Substitutions in a minibinder against a FeoA-like protein

The target was the ferrous iron transporter FeoA-like domain-containing protein of an unclassified Helicobacter.

Target sequence: MTLVDMKQNKTYKIHKILTDDNVLRERLVALGICEGTEANLLQKSIDKATIAILANNSRIALRATEAREVSVEEIA

Starting binder sequence: GFSLKVIKVEGDNVYLEINGKEKKVSLKEFIPVEKLSDTYYVVVYLSDEVFAEFIYDKKKKTLTLLSYYPTN

Here is the predicted structure of the unmutated complex.
Amino acid sequence: MTLVDMKQNKTYKIHKILTDDNVLRERLVALGICEGTEANLLQKSIDKATIAILANNSRIALRATEAREVSVEEIA
Amino acid sequence: GFSLKVIKVEGDNVYLEINGKEKKVSLKEFIPVEKLSDTYYVVVYLSDEVFAEFIYDKKKKTLTLLSYYPTN
Repeated sequence: MTLVDMKQNKTYKIHKILTDDNVLRERLVALGICEGTEANLLQKSIDKATIAILANNSRIALRATEAREVSVEEIA
Repeated sequence: GFSLKVIKVEGDNVYLEINGKEKKVSLKEFIPVEKLSDTYYVVVYLSDEVFAEFIYDKKKKTLTLLSYYPTN
């Protein structure tokens, strides 16, 4: 399961960044997306191409193509 | 039903019209989601009322609405 699979009112823990693209990996880490970080879904766009999440007390917006490269585990 | 438009951008202040009511917000509340060029970014605004995407022209400091829908 990845960030694109997150649902409202559930808490997730970021497991790992799946991509080998160093530019994307560095962007995700700079946003605070790293292993062990708790995340909650804020909203998905109606076409599901854009996903906004709360992580490290920061609001983060990602394209679905980026978000599918971040694995998560539901914890609550 | 639900309407959103950009009235103007003045400095760090963005003036939106949401369902006919003006709302002033900070440009800092717009979250970059994609860099299109050195000048253009796709940015997202999320509040308790609306989820919206815009093209931000950082040289002209303008926002062009791409899509929106109510939050909830």

All structures and changes in binding were predicted by computation, and none was checked by experiment.

The first mutant changed binder Glu34 to Met in strand 4 and Phe51 to Glu in strand 6. The starting design had no reliable placement on the target, so neither residue had assignable contacts. The variant showed poorer predicted binding. Its placement was also uncertain, and the two effects could not be separated.

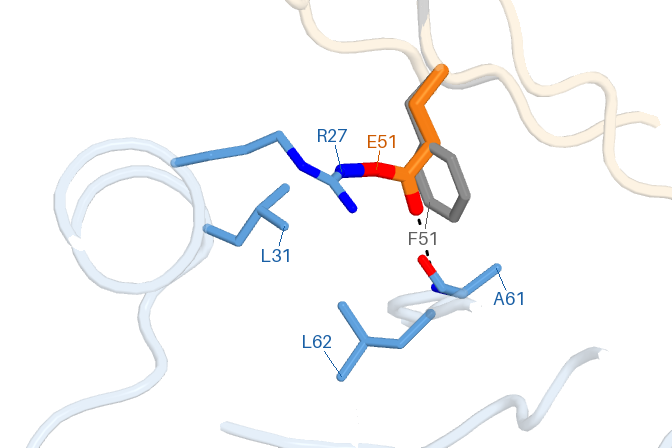
Phe51 to Glu near target Arg27, Leu31, Ala61 and Leu62, with the old binder laid onto the new pose, the old side chain gray, the new one orange and target residues blue. Each close-up shows one of several predicted models, with close polar atoms joined by dashes; the text counts only contacts that most of the models share.

Relative to the running best, still the starting design, Val33 to Ile in strand 4 made a poorer predicted binder. No dependable contacts were available to explain the cost of the added carbon.

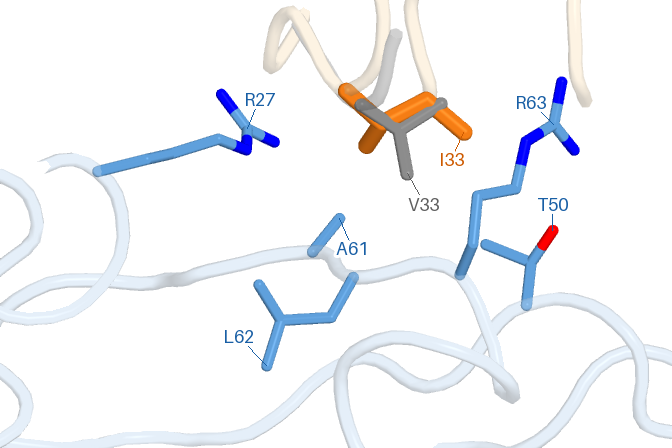
Val33 to Ile near target Arg27, Thr50, Ala61, Leu62 and Arg63.

Given Val44 to Asp in strand 5 and Phe51 to His, the next mutant was expected to fall short of the running best. Both substitutions made hydrophobic positions polar, but without a trustworthy complex the cause remained open.

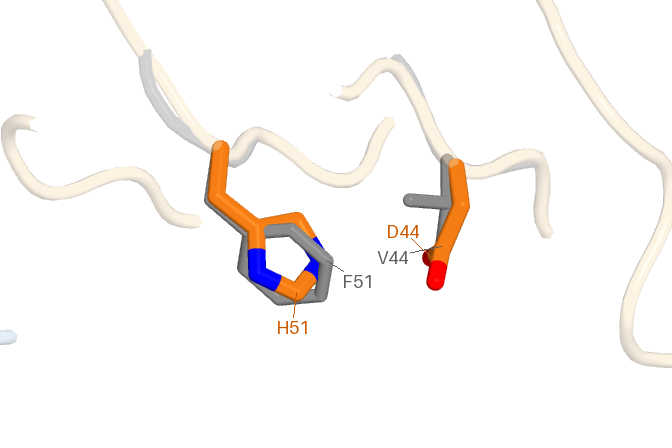
Val44 to Asp and Phe51 to His, with the old binder laid onto the new pose.

Ile31 to Val, in strand 4, presumably made the binder inferior to the running best. The shorter side chain offered less hydrophobic surface, although its contacts could not be determined.

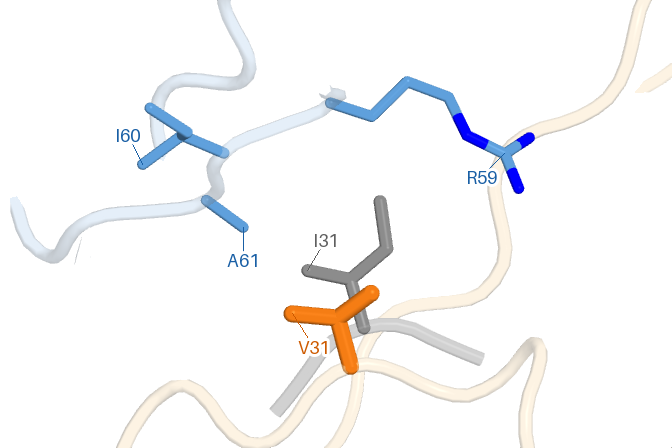
Ile31 to Val near target Arg59, Ile60 and Ala61.

When Ile31 to Glu was introduced with Tyr69 to Glu in strand 7, the modelled complex was weaker. The binding mode remained unresolved, and neither new acidic group could be blamed alone.

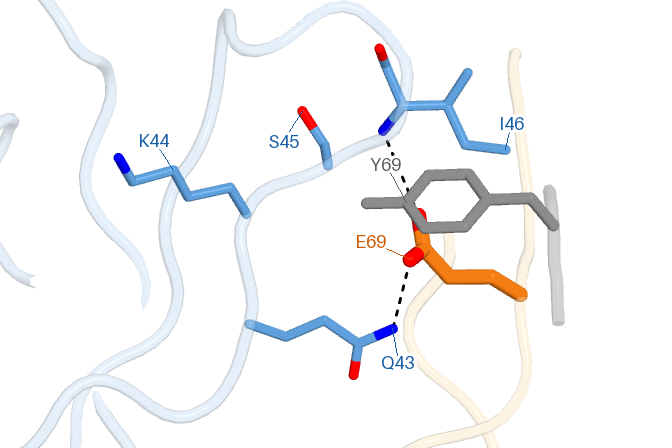
Tyr69 to Glu near target Gln43, Lys44, Ser45 and Ile46.

Modelling Val44 to Leu suggested far better binding, and this mutant replaced the starting design as the running best. The binder now had a defined placement, yet Leu44 made no consistent contact with the target. Direct contacts therefore did not explain the gain; leucine may have improved the packing of the binder's own sheet.

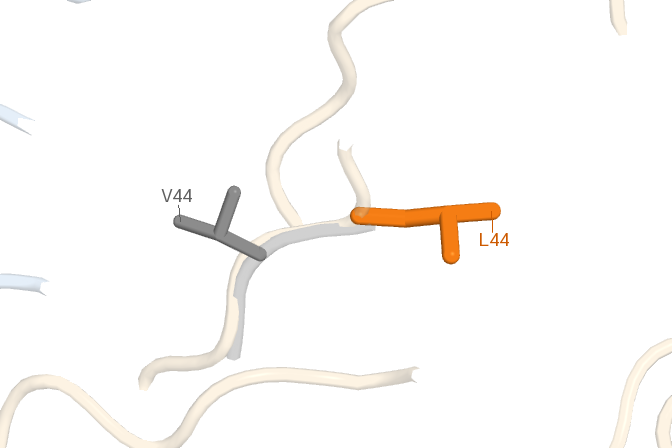
Val44 to Leu, with the old binder laid onto the new pose.

The next substitution was Ile31 to Phe, where the isoleucine rested against target Arg59, Ile60 and Ala61. The variant showed much poorer predicted binding. It could no longer be placed reliably, which suggested that an aromatic ring was too bulky for this patch.

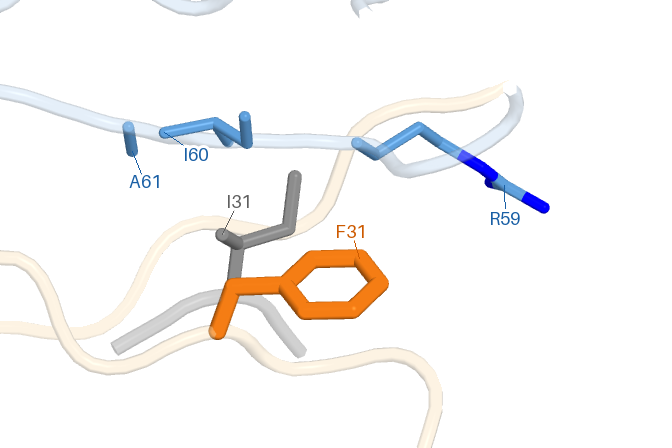
Ile31 to Phe, overlaid on the earlier pose, near target Arg59, Ile60 and Ala61.

Binder Val33, which lay against target Thr50, Leu62 and Arg63, was changed to Glu. Relative to the running best, this made a far poorer predicted binder. No clear binding mode remained. The cost of partly burying a carboxylate probably outweighed any attraction to target Arg63.

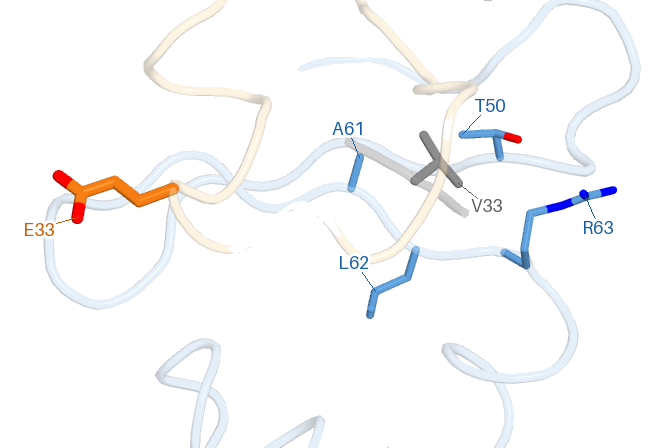
Val33 to Glu, overlaid on the earlier pose, near target Thr50, Ala61, Leu62 and Arg63.

Glu53 to Thr, in strand 6, replaced a residue lying near the like charge of target Asp47. Given this substitution, the variant was expected to fall far short of the running best. Its placement became uncertain. Removing a repulsion would not explain that result, so the glutamate probably served a role not apparent from its contacts in this design.

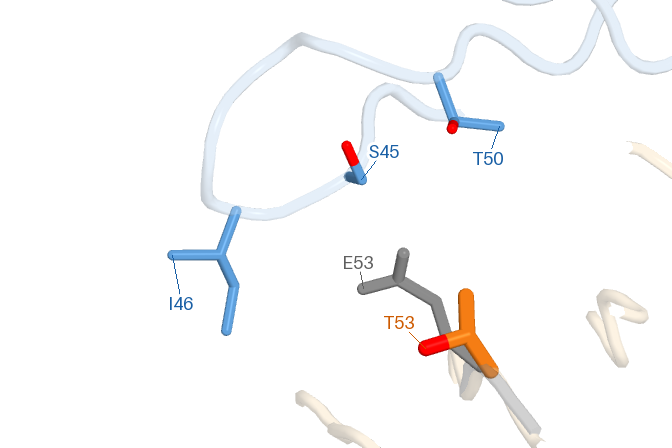
Glu53 to Thr, overlaid on the earlier pose, near target Ser45, Ile46 and Thr50.

Binder Phe51, whose ring covered target Gln43, Lys44 and Ser45, was changed to Val. In terms of predicted binding, this made the binder far inferior to the running best. The complex was no longer well defined, possibly because valine was too short to span the same surface.

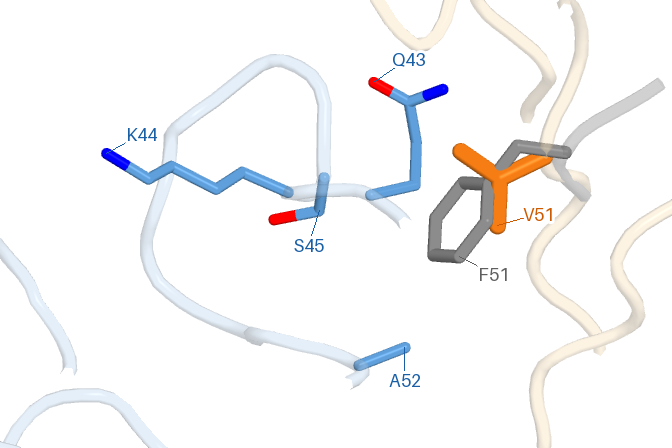
Phe51 to Val, overlaid on the earlier pose, near target Gln43, Lys44, Ser45 and Ala52.

Val33 to Leu was combined with Val43 to Leu in strand 5. Binder Val33 contacted target Thr50, Leu62 and Arg63, whereas Val43 only grazed target Thr50 and Ala61. When both substitutions were introduced, the modelled complex was tighter, and both joined Leu44 in the running best. Leu33 kept the valine's contacts, reached target Ala61 and formed a backbone hydrogen bond to target Arg27, while Leu43 had no persistent target contact.

The binder also shifted. Its Leu46 gained contact with target Gln43 and a backbone hydrogen bond to target Arg59, and its Phe51 reached target Thr50. Its Tyr41 lost a hydrogen bond to target Thr50 and packing against target Thr50 and Arg63. The reach of Leu33 may have favored the new seating, with shape mattering too, since the equally large isoleucine had fared poorly. Neither substitution was tested alone, however.

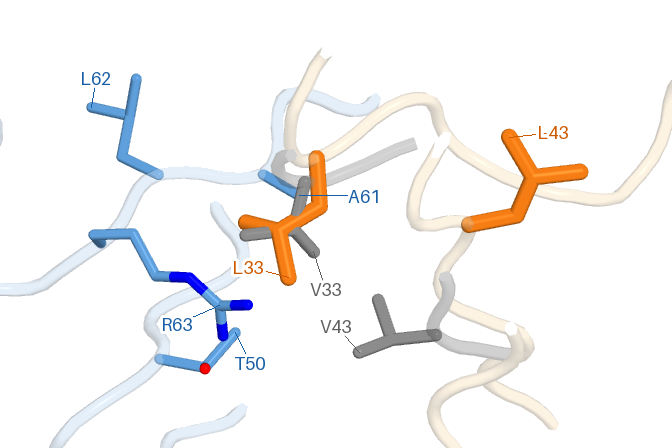
Val33 to Leu and Val43 to Leu near target Thr50, Ala61, Leu62 and Arg63.

Ser67 to Arg altered a strand 7 residue with no regular contact with the target. Modelling suggested essentially unchanged binding, and the serine was retained. Arg67 formed a salt bridge with target Asp47 and a hydrogen bond to target Thr50, but also approached the positive charge of target Arg63. Attraction and repulsion may have roughly cancelled.

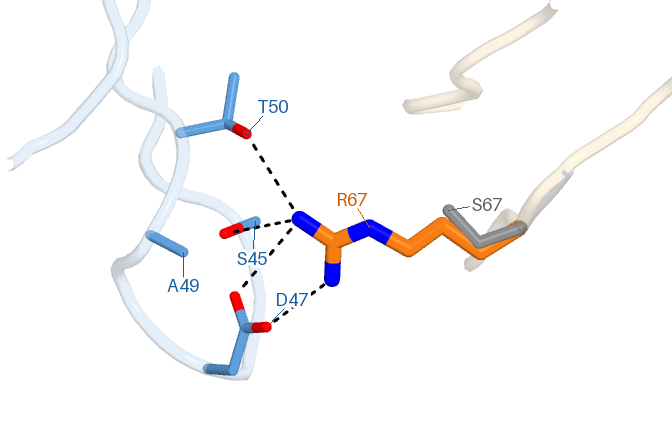
Ser67 to Arg near target Ser45, Asp47, Ala49 and Thr50.

Binder Glu29, a loop residue in marginal contact with target Arg59, was changed to Ile. The variant showed poorer predicted binding. Ile29 brushed the same arginine, so the contacts gave no explanation, although a longer-range attraction between opposite charges may have been lost.

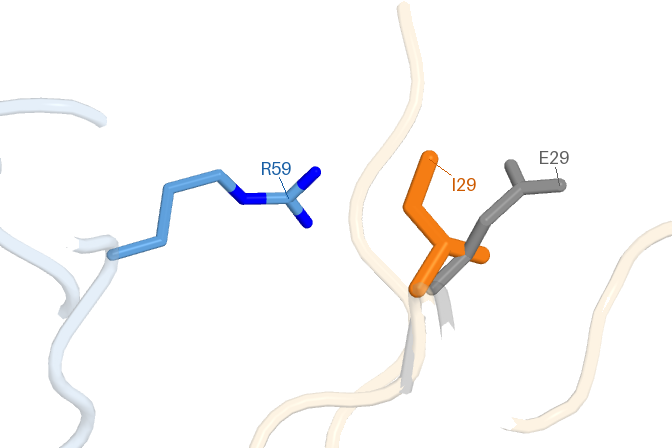
Glu29 to Ile near target Arg59.

Binder Glu53, which now formed a hydrogen bond to target Thr50 and a salt bridge with target Arg63, was changed to Met. Relative to the running best, this made a much poorer predicted binder. The mutant had no dependable placement. Methionine has similar length but no charge, which pointed to the carboxylate as the important feature.

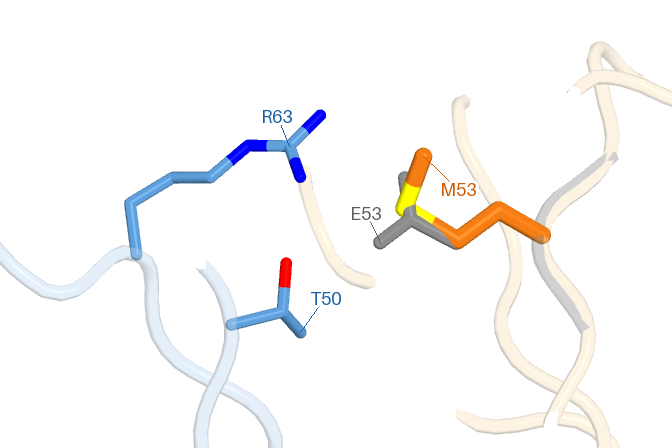
Glu53 to Met, overlaid on the earlier pose, near target Thr50 and Arg63.

Leu44 to Met was paired with Glu53 to Ser. In the running best, Leu44 touched target Ala61, and Glu53 engaged target Thr50 and Arg63. Given both substitutions, the variant was expected to fall far short in binding. Its contacts could not be assigned. Loss of the carboxylate may have been sufficient, leaving the effect of Met44 unknown.

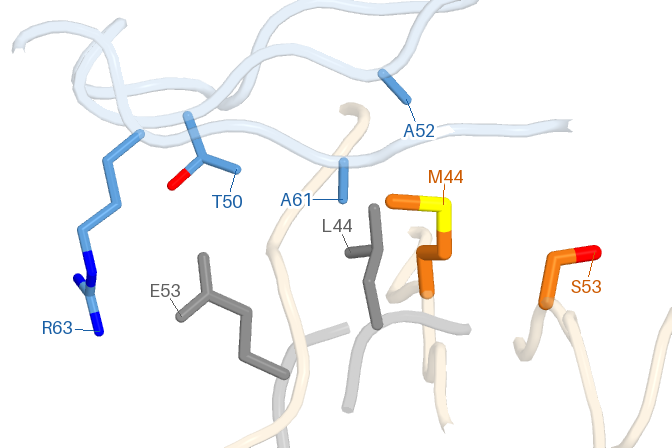
Leu44 to Met and Glu53 to Ser near target Thr50, Ala52, Ala61 and Arg63.

Leu44 to Phe altered the same contact with target Ala61 on its own. It presumably made the binder far inferior to the running best. No reliable complex emerged. Together with the valine comparison, this suggested a space that leucine filled well and a rigid ring overfilled.

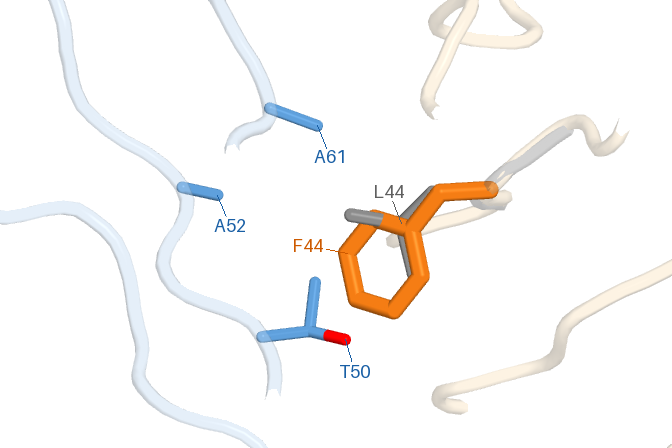
Leu44 to Phe near target Thr50, Ala52 and Ala61.

Phe51 to Tyr added a hydroxyl to the ring lying against target Gln43, Lys44, Ser45 and Thr50. When it was introduced, the predicted complex was much weaker. The binder lost its defined placement, perhaps because the hydroxyl was crowded or buried without a hydrogen-bonding partner.

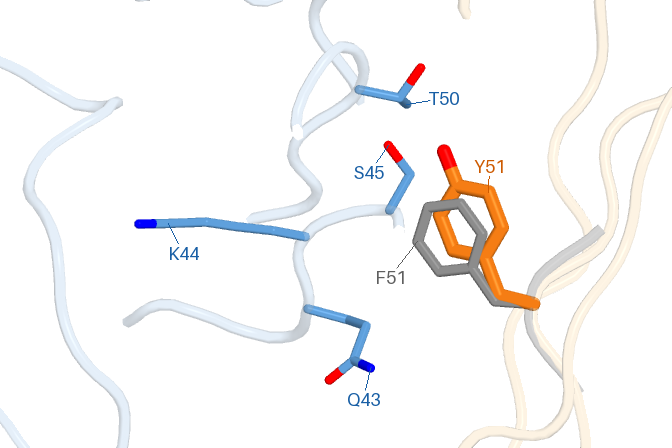
Phe51 to Tyr, overlaid on the earlier pose, near target Gln43, Lys44, Ser45 and Thr50.

Binder Tyr69, which leaned on Ile46 in a target loop, was changed to Gln. Modelling suggested better binding, and the substitution was carried into the running best. Gln69 formed hydrogen bonds to the backbone of target Lys44 and Ile46 and lay against target Ser45 and Ile46, while binder Phe51 lost contact with target Thr50. A neutral amide can both donate and accept hydrogen bonds, which probably suited this accessible backbone.

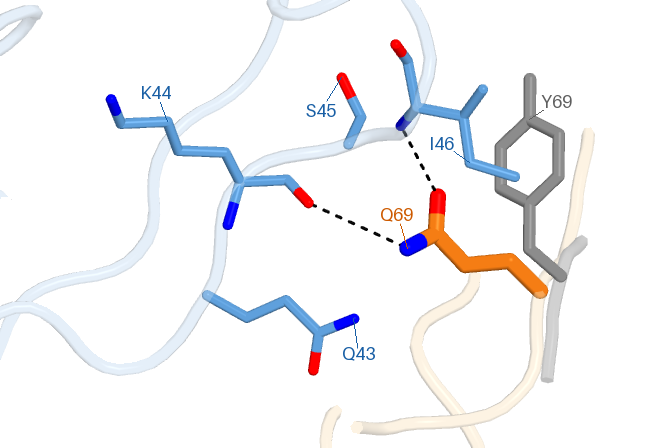
Tyr69 to Gln near target Gln43, Lys44, Ser45 and Ile46.

Binder Ile31, still against target Arg59, Ile60 and Ala61, was changed to Tyr. The variant showed far poorer predicted binding. Tyr31 only skimmed target Arg59, and binder Leu33, Leu44 and Leu46 lost contact with target Leu62, Ala61 and Leu42, respectively. Binder Asp48 gained a salt bridge with target Arg59, binder Phe51 regained target Thr50, and binder Pro70 made a backbone hydrogen bond to target Gln43. These additions apparently did not compensate for a large ring disturbing the central hydrophobic packing.

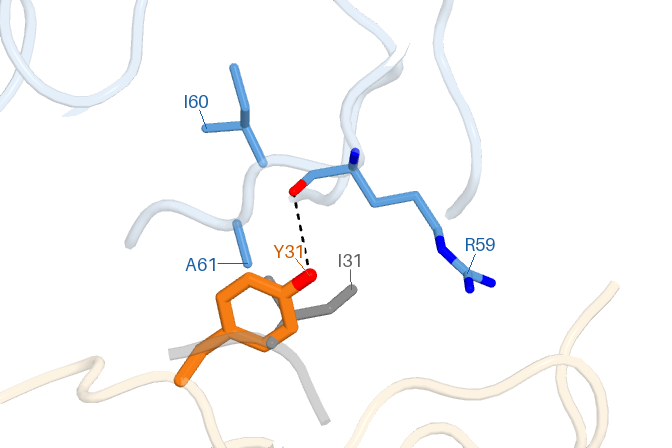
Ile31 to Tyr near target Arg59, Ile60 and Ala61.

The best design overall carried Val33 to Leu, Val43 to Leu, Val44 to Leu and Tyr69 to Gln. It was predicted to bind far better than the starting design, with a confidently modelled interface.

Final binder sequence: GFSLKVIKVEGDNVYLEINGKEKKVSLKEFIPLEKLSDTYYVLLYLSDEVFAEFIYDKKKKTLTLLSYQPTN

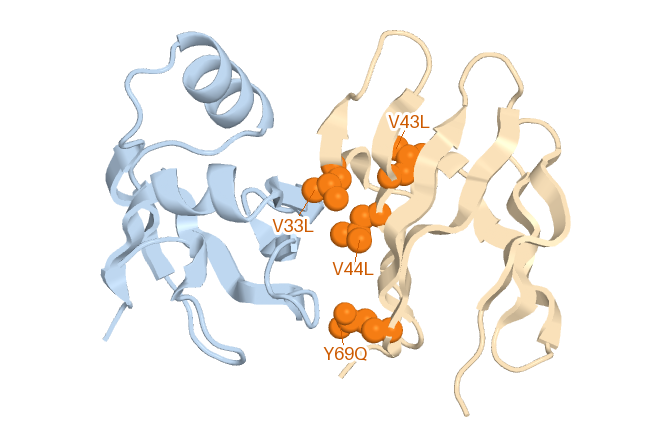
The final complex, with the target pale blue, the binder pale orange and the side chains that differ from the start as orange spheres.

The predictions favored a binder sheet presenting closely fitted aliphatic side chains to the target strand from Arg59 to Arg63. Binder Ile31 covered target Arg59, Ile60 and Ala61, and outperformed both valine and the aromatic residues tested. Binder Leu33 contacted target Thr50 and Ala61 through Arg63, with a backbone hydrogen bond to target Arg27, although its benefit was seen only alongside binder Leu43. Leucine was also preferred at binder position 44, against target Ala61. Binder Leu46, which was never varied, added packing against target Leu42 and a backbone hydrogen bond to target Arg59.

Around this core, the predictions favored phenylalanine at binder position 51 against target Gln43 and Ser45, glutamate at position 53 for target Thr50 and Arg63, and glutamine at position 69 for the backbone of target Lys44 and Ile46. Binder Glu34 also formed a salt bridge with target Arg63. The predictions disfavored aromatic rings at binder positions 31 and 44, isoleucine or glutamate at 33, valine or tyrosine at 51, isoleucine in place of Glu29, and removal of the carboxylate at 53. An added salt bridge brought no predicted benefit when it also placed a positive charge beside target Arg63.